The target was large ribosomal subunit protein uL14A.

Target sequence: MSRGRGAASGTKYRMTLGLPVQAIMNCADNSGAKNLYIVSVFGTGARLNRLPAASCGDMVLATVKKGKPDLRKKIMPAIVVRQRKAWRRKDGVYLYFEDNAGVIVNPKGEMKGSAITGPVAKECADLWPRIASNAGTVV

Starting antibody Fv, numbered sequentially along each chain: VH: QVQLVQSGAEVKKPGASVKVSCKAFGYTFTNSLIHWVRQAPGQGLEWVGWIAANIAYTNYAQKFQGRVTMTRDTSISTAYMELSRLRSDDTAVYYCARYLQGGHRLDIWGQGTMVTVSS VL: DIQMTQSPSSVSASVGDRVTIACRASESVNTRLNWYQQRPGKAPQLLIYAASSLYSGVPSRFSGSGSGTDFTLTINSLQPEDFATYYCQQYHTMTPTFGGGTKLEIK

The predicted pose of the binder on its target:
């Protein structure tokens, strides 16, 4: 299927879902938030008997549990940039990060902060040019 | 039987408000966003907004900011869209559609609610 | 917002024909694009998601391709039930937008 020239670029491996609803992840941007509590997930299929979960590159709705007072108690979109749960890439290599992390964005995927601490998964950077431009390292 | 069932057709005068309901069956309502999409007679589909059923977070198309309110009642698995200060160009069929959290697509649509705005 | 442009706005074809419908985004949406079919008087129905993945129960004569800004829906060997209007829709951002539609009519 992915064999000829002009094959659809949407034929990438499905990522293993590392961040369920109610998970806490680090905030990797410089917005003033320290962590993000996931309240809703986009980009994965929901199952009746399981909590929805996200992977790198997915957009979530989150609240800030630790950070600047003006950021706490708000629900804000965020994009997952790192996950601890290993996933398989097309070349057969498994990859994982040492933490789970996200960055705060608006609904259009534009970052609230201007810089990202630590690496960003390539799967995330490929989907979100604004995140890619603020990333120091893409892996 | 996953389905979304909408309230019946409405006829309104300019300046009035309309509230359309969308009741979910056959799945866990709070696992979804409910999108609202309208279609004027003979025209294409136009996204109005969505509501995340679990937390009532809303996102509206800029065109409808200030005139639309989306709510839900999780105890009866029902989403609502209210459009105020109606004008004749709001005449359309209004659809609700399910977007499962973590999904990528509007896979189940309501039957549509015709709203006619005439003087 | 990301503008979605469909062409042609309408096409006339016969049963058995191959039809191709184009959709162009004003900026890259990667592969985050869906296709819907709407038969007269009915709600839209999902055909294709993620640019090229067939939704459950959709006949294999439907196929989607493309990435970035340019996308194509192809219907091989048109059937009588395929005469409908087709819409593309991006979901790259939380503010999805639809194409203007392509009406497929019997010749």
């Amino acid at each position: 299927m992915s064999r000829g020239r002009g094959a659809a670029s949407g034929t990438k491996y499905r990522m293993t879902l590392g961040l369920p609803v109610q998970a806490i992840m680090n905030c990797a941007d410089n917005s003033g938030a320290k962590n993000l509590y996931i309240v809703s997930v986009f980009g994965t299929g929901a199952r009746l008997n399981r909590l929805p979960a996200a992977s790198c590159g997915d957009m979530v709705l989150a609240t800030v549990k630790k950070g600047k007072p003006d950021l706490r108690k708000k629900i804000m979109p965020a994009i997952v940039v790192r996950q601890r749960k290993a996933w398989r890439r097309k070349d057969g290599v498994y990859l994982y990060f040492e933490d789970n992390a996200g960055v705060i964005v608006n609904p259009k995927g534009e970052m609230k902060g201007s810089a990202i601490t630590g690496p960003v998964a390539k799967e995330c950077a490929d989907l979100w040019p604004r995140i890619a431009s603020n990333a120091g390292t893409v892996v | 039987q996953v389905q979304l069932v909408q309230s019946g057709a409405e006829v309104k005068k300019p300046g009035a408000s309309v509230k359309v309901s969308c009741k979910a069956f056959g799945y866990t309502f709070t696992n979804s966003l409910i999108h609202w999409v309208r279609q004027a007679p003979g025209q294409g589909l136009e996204w109005v907004g969505w509501i995340a059923a679990n937390i009532a977070y809303t996102n509206y198309a800029q065109k409808f900011q200030g005139r639309v309110t989306m709510t839900r009642d999780t105890s009866i698995s029902t989403a609502y869209m209210e459009l105020s200060r109606l004008r004749s160009d709001d005449t359309a069929v209004y659809y609700c559609a399910r977007y499962l959290q973590g999904g990528h697509r509007l896979d189940i649509w309501g039957q549509g609610t015709m709203v006619t705005v005439s003087s | 917002d990301i503008q979605m442009t469909q062409s042609p706005s309408s096409v006339s074809a016969s049963v058995g024909d191959r039809v191709t419908i184009a959709c162009r985004a004003s900026e890259s949406v990667n592969t985050r694009l869906n296709w819907y079919q709407q038969r007269p008087g009915k709600a839209p129905q999902l055909l294709i998601y993620a640019a090229s993945s067939l939704y459950s129960g959709v006949p294999s004569r439907f196929s989607g391709s493309g990435s970035g800004t340019d996308f194509t829906l192809t219907i091989n060997s048109l059937q009588p039930e395929d005469f409908a209007t087709y819409y593309c829709q991006q979901y790259h951002t939380m503010t999805p937008t639809f194409g203007g539609g392509t009406k497929l009519e019997i010749k």

Every structure and outcome here is a computed prediction, and none has been tested by experiment.

Trial 1 made two heavy-chain mutations, Q101W and G102W. Gln101 had hydrogen-bonded to the target's Ser40 and the backbone of Val41, while Gly102 had shared a backbone hydrogen bond with Val41. In the prediction, the variant seemed to bind less strongly than the starting design, which remained the running best. The model could not place it reliably on the target, perhaps because two bulky rings disrupted this close polar pairing.

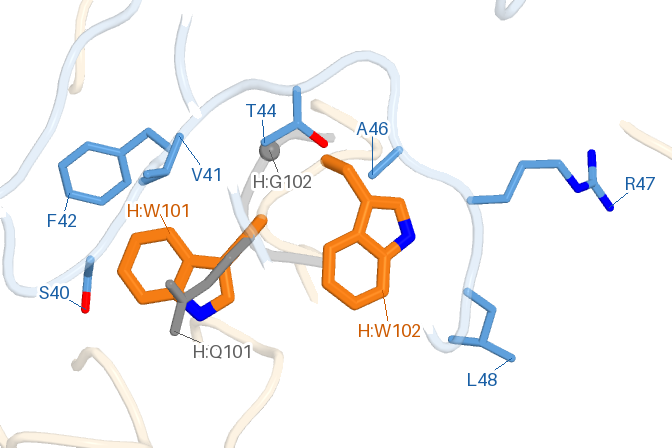
Heavy-chain Q101W and G102W near the target's Ser40, Val41 and Phe42, with old side chains in gray, new ones in orange and target residues in blue. Dashes in these pictures mark polar contacts in a single prediction; only those that persist from model to model count as bonds in the text.

Trial 2 tried heavy-chain Y57F in CDR-H2, where the tyrosine had rested against the target's Leu61 and Ile75. Y57F was predicted to be highly unfavorable for binding, and no dependable bound structure emerged. Phenylalanine lacks only the hydroxyl, which suggested that this group mattered, though the tyrosine's contacts did not reveal why.

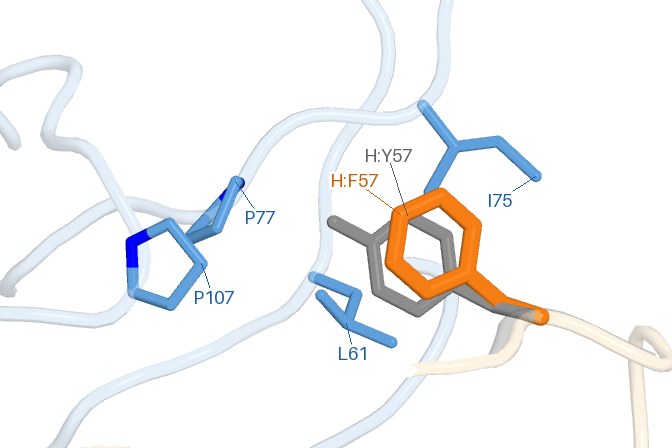
Heavy-chain Y57F, overlaid on the earlier pose, beside the target's Leu61 and Ile75.

Trial 3 paired heavy-chain T28R and G102A. Thr28 had made no lasting contact, whereas Gly102 had its backbone bond to the target's Val41. Under these mutations, predicted binding was worse, and the antibody's placement became uncertain. Losing glycine's flexibility may have hurt, but the new arginine could also have contributed.

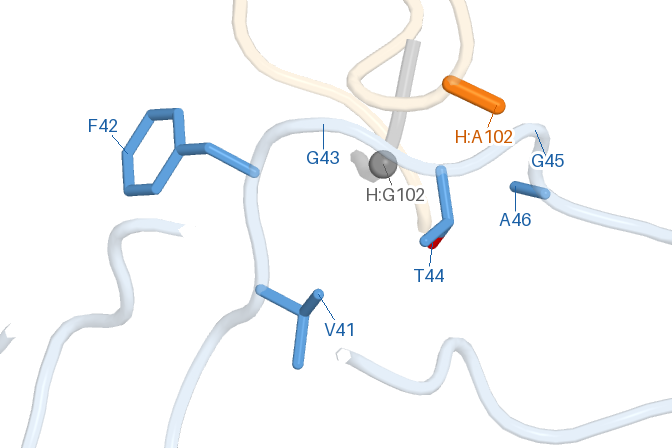
Heavy-chain G102A, overlaid on the earlier pose, with the target's Val41 through Ala46.

Trial 4 changed that same Val41-bonded glycine alone, with heavy-chain G102L. By the model's reckoning, the variant was a far weaker binder than the running best. It gave no trustworthy contacts to inspect. A branched side chain may have been hard to accommodate with the loop arranged as it was in this design.

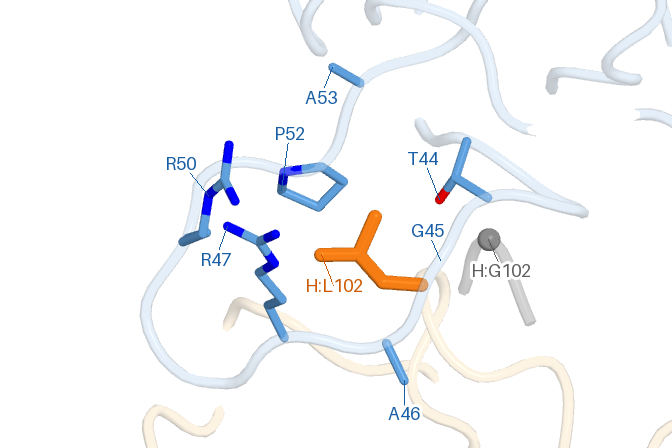
Heavy-chain G102L near the target's Thr44, Gly45 and Pro52.

Trial 5 combined heavy-chain Q101A with light-chain T93V. The glutamine had hydrogen-bonded to the target's Ser40 and Val41, and the threonine had leaned on its Lys108. The variant was predicted to bind the target worse, with no clear bound arrangement. Both mutations removed polar groups, and the glutamine's amide seemed the likelier loss, though the pair could not be separated here.

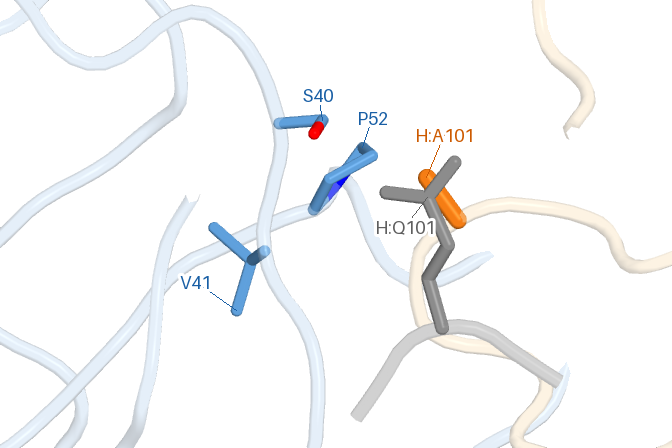
Heavy-chain Q101A with the target's Ser40, Val41 and Pro52.

Trial 6 introduced heavy-chain Y57E and light-chain R32Y. Tyr57 had covered the target's Leu61 and Ile75, while Arg32 had touched the target's Leu127 and hydrogen-bonded to its Gly57 backbone. Had the binder taken on both, the expected result would have been a large loss of binding. The model found no convincing placement. A negative charge facing two hydrophobic side chains was one plausible cause.

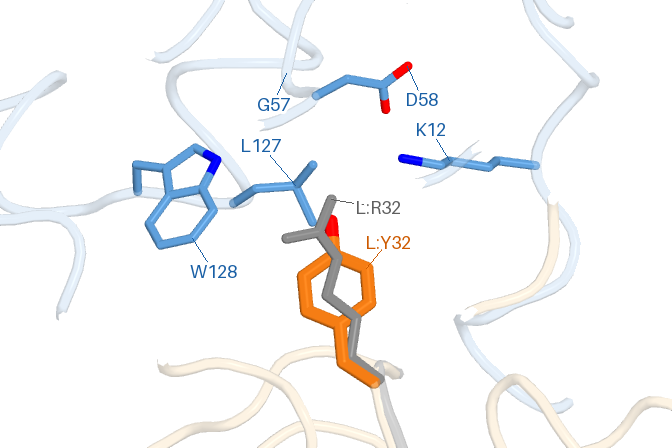
Light-chain R32Y, overlaid on the earlier pose, near the target's Gly57, Leu127 and Trp128.

Trial 7 made heavy-chain Y99K and light-chain T95V. Tyr99 had only grazed the target's Phe42, and Thr95 had no consistent partner. It seemed from the model that this variant bound more strongly than the running best, and both mutations were carried forward. Lys99 still just brushed Phe42, while Val95 came lightly against the target's Pro107 and Lys108. A nonpolar valine may have suited the proline, but such faint contacts did not explain the gain or show which mutation supplied it.

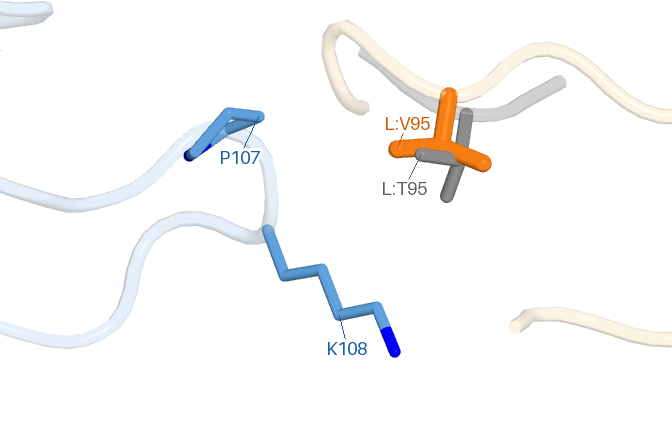
Light-chain T95V beside the target's Pro107 and Lys108.

Trial 8 tested heavy-chain H104R, replacing a CDR-H3 histidine that had sat against the target's Ala46. H104R was computed to be about neutral for binding and was not kept. The arginine found no stable partner, and heavy-chain Ile55 lost touch with the target's Leu61. The Ala46 contact apparently counted for little.

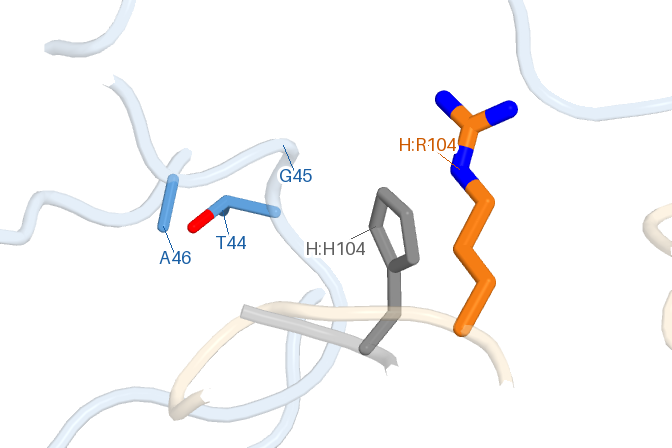
Heavy-chain H104R with the target's Thr44, Gly45 and Ala46.

Trial 9 took heavy-chain Y57E alone, again replacing the ring that lay on the target's Leu61 and Ile75. Under Y57E, modelled binding was far worse, and the complex had no reliable geometry. This mutation was therefore damaging without any accompanying change. Since phenylalanine had also fared badly, the position seemed to need tyrosine's combination of ring and hydroxyl.

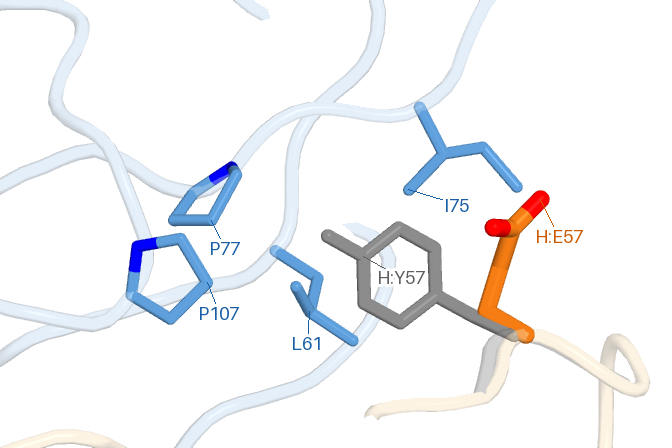
Heavy-chain Y57E, overlaid on the earlier pose, near the target's Leu61, Ile75 and Pro77.

Trial 10 isolated heavy-chain Q101A. In the running best, this glutamine both pressed against the target's Ser40 and hydrogen-bonded to it. By the model's estimate, the variant was a much weaker binder, and its position on the target was unresolved. Alanine has neither the reach nor the amide to make that bond, which probably helped anchor CDR-H3.

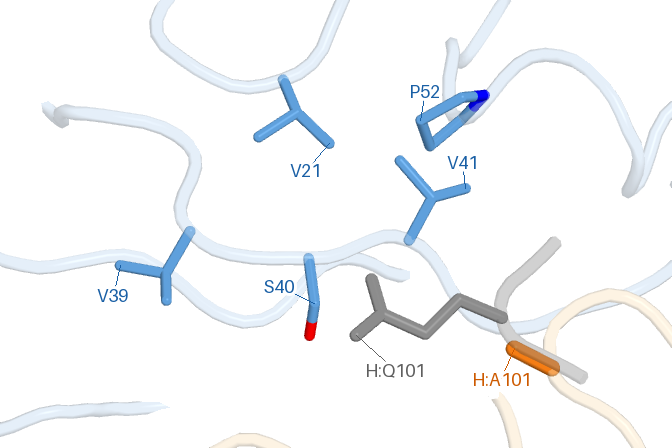
Heavy-chain Q101A beside the target's Val39, Ser40 and Val41.

Trial 11 turned to CDR-H1 with heavy-chain L33Y, where the leucine had contacted the target's Phe42. The L33Y variant was predicted to bind the target far better and became the running best. Tyr33 kept the Phe42 contact, reached the target's Val41 and Leu61, and hydrogen-bonded to its Ser40. Heavy-chain Lys99 also gained a hydrogen bond to the Phe42 backbone. Tyrosine likely suited this mixed surface because its ring could cover hydrophobic residues while its hydroxyl met a polar one.

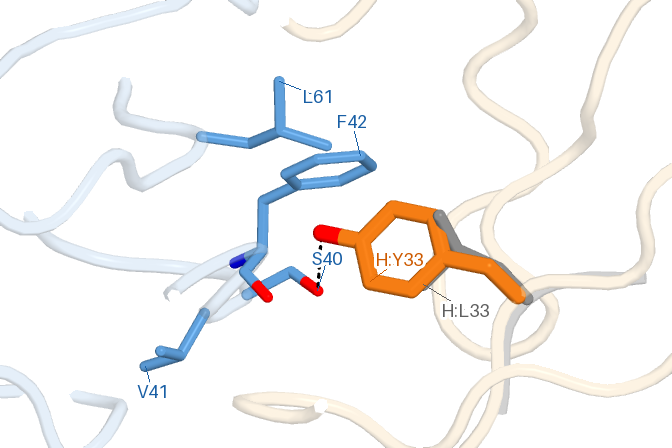
Heavy-chain L33Y among the target's Ser40, Val41, Phe42 and Leu61.

Trial 12 combined heavy-chain G102T with light-chain T93S. The glycine had still held its backbone bond to the target's Val41, and the threonine had lain against its Lys108. Had the binder adopted this pair, the predicted result would have been a steep loss of binding. Neither new residue kept a steady contact, and the antibody shifted. Heavy-chain Tyr33, Trp50 and Ile55 lost their packing against the target's Val41, Leu61 and Val39, respectively. Threonine's branching near the backbone may have distorted CDR-H3, although the serine could have shared the blame.

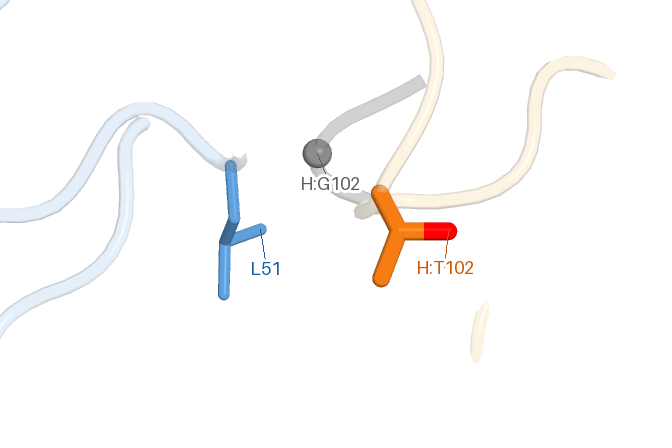
Heavy-chain G102T near the target's Leu51, with the old binder overlaid on the new pose.

Trial 13 paired heavy-chain L100Q with light-chain R32Y. Leu100 had no regular contact, and Arg32 had rested on the target's Leu127. As modelled, the variant appeared to bind less strongly than the running best. Gln100 likewise found no partner and Tyr32 still met Leu127, so the contacts left the decline unexplained.

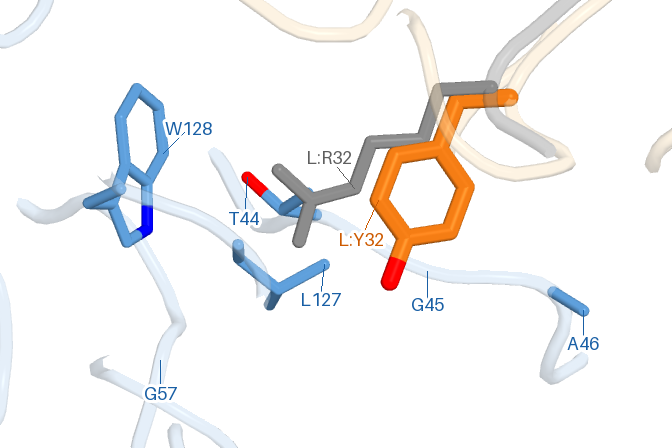
Light-chain R32Y with the target's Thr44, Leu127 and Trp128.

Trial 14 made heavy-chain N31R and H104Y. Asn31 had skimmed the target's Pro52, and His104 had only brushed its loop from Thr44 to Ala46. The pair was roughly neutral for predicted binding, leaving the running best unchanged. Arg31 made no lasting contact, while Tyr104 settled against the target's Thr44 and Gly45. Either the added packing was worth little or the two mutations offset each other.

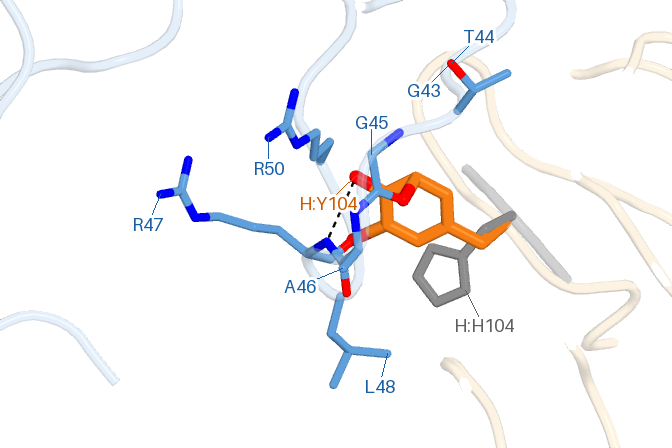
Heavy-chain H104Y beside the target's Thr44, Gly45 and Ala46.

Trial 15 introduced heavy-chain G102M and light-chain Y91I. Gly102 had been bonded to the target's Val41 backbone, and Tyr91 had scarcely reached its Thr44. Under these mutations, computed binding was better, and both joined the running best. Met102 traded the Val41 bond for backbone hydrogen bonds with the target's Thr44 and Gly45, and nestled against Thr44, Leu48 and Pro52. Light-chain Ile91 met the target's Phe42.

Nearby, heavy-chain Leu100 and Gln101 gained packing against the target's Leu48 and Val41, respectively, and heavy-chain His104 hydrogen-bonded to its Gly43 backbone. Flexible, unbranched methionine may have allowed a fit that the earlier replacements could not. Those were tested in different surroundings, however, and Y91I arrived at the same time, so methionine could not take sole credit.

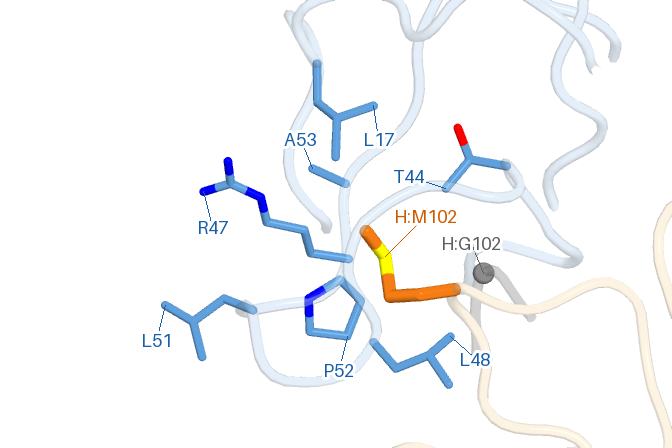
Heavy-chain G102M among the target's Thr44, Leu48 and Pro52.

Trial 16 tried heavy-chain K99L and G103Y. Lys99 had lain against the target's Phe42 and hydrogen-bonded to its backbone, while Gly103 had lightly touched the target's Phe42, Gly43 and Leu48. The variant was expected to bind the target worse. Leu99 kept the packing but lost the bond, and Tyr103 reached the target's Ala46. Heavy-chain Leu100 and light-chain Ile91 lost their packing on the target's Leu48 and Phe42, and heavy-chain His104 lost a bond to its Thr44 backbone. The missing amine, the added bulk or both probably unsettled the loop.

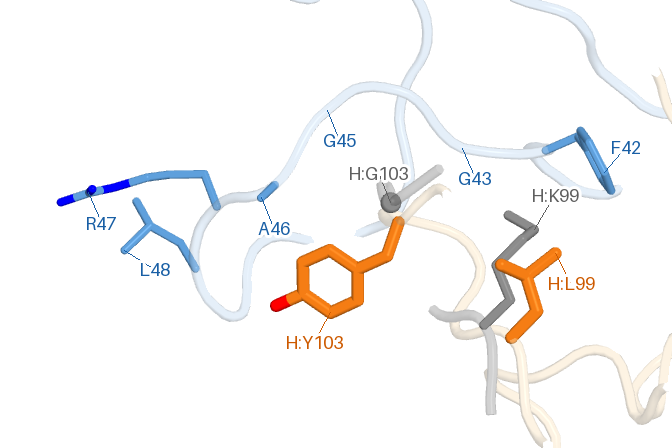
Heavy-chain K99L and G103Y near the target's Phe42, Ala46 and Leu48.

Trial 17 combined heavy-chain G103A with light-chain R32D. Gly103 had made those same glancing contacts, and Arg32 had leaned on the target's Leu127, close to its positively charged Lys12. The variant was predicted to bind the target far worse. Ala103 merely grazed the target's Gly45, and Asp32 its Thr44. Heavy-chain Met102 lost its Thr44 packing and Gly45 bond, and light-chain Asn30 came away from Leu127. Any relief of charge repulsion was apparently outweighed by the contacts lost across both chains.

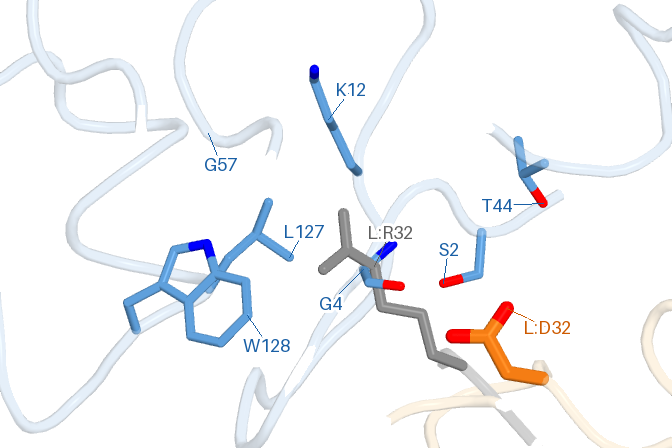
Light-chain R32D with the target's Lys12, Thr44 and Leu127.

The best design overall came from trial 15 and was predicted to bind far better than the start, with a confidently modelled interface. It carried heavy-chain L33Y, Y99K and G102M, along with light-chain Y91I and T95V.

Final sequence: VH: QVQLVQSGAEVKKPGASVKVSCKAFGYTFTNSYIHWVRQAPGQGLEWVGWIAANIAYTNYAQKFQGRVTMTRDTSISTAYMELSRLRSDDTAVYYCARKLQMGHRLDIWGQGTMVTVSS VL: DIQMTQSPSSVSASVGDRVTIACRASESVNTRLNWYQQRPGKAPQLLIYAASSLYSGVPSRFSGSGSGTDFTLTINSLQPEDFATYYCQQIHTMVPTFGGGTKLEIK

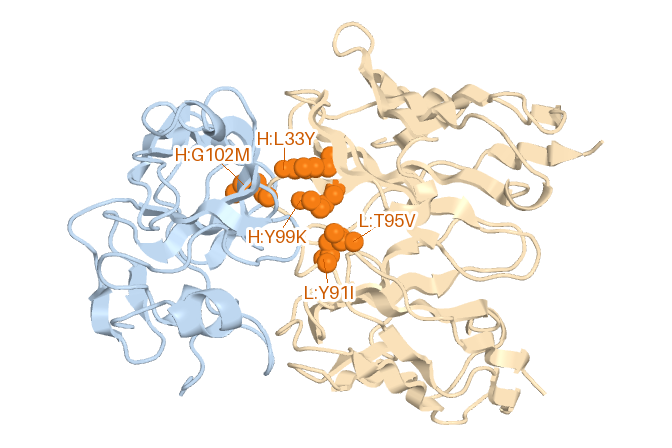
The whole final complex, with the target in pale blue, the binder in pale orange and side chains that differ from the start as orange spheres.

Taken together, the predictions favored a binder that covered the target's hydrophobic patch of Phe42, Leu61 and Ile75 with aromatic and nonpolar side chains. Heavy-chain Tyr33, Trp50, Ile55 and Tyr57 did this alongside light-chain Ile91 and Met94. Single mutations gave the clearest support to three heavy-chain choices: tyrosine at 33, tyrosine at 57 and glutamine at 101, with Tyr33 and Gln101 both hydrogen-bonding to the target's Ser40.

Along the target's loop from Phe42 to Pro52, the favored heavy chain offered hydrogen bonds to the backbone through Lys99, Gln101, Met102 and His104, and nonpolar contact with Leu48 through Leu100 and Met102. Light-chain Asn30, Arg32 and His92 gathered around the target's Leu127, while light-chain Thr93, Met94 and Val95 covered its Pro107 and Lys108.

The predictions argued against replacing heavy-chain Tyr57 with phenylalanine or glutamate, removing the amide of heavy-chain Gln101, or placing branched side chains at heavy-chain 102. Less firmly, because those mutations came only in pairs, they also favored leaving heavy-chain Gly103 and light-chain Arg32 and Thr93 as they were.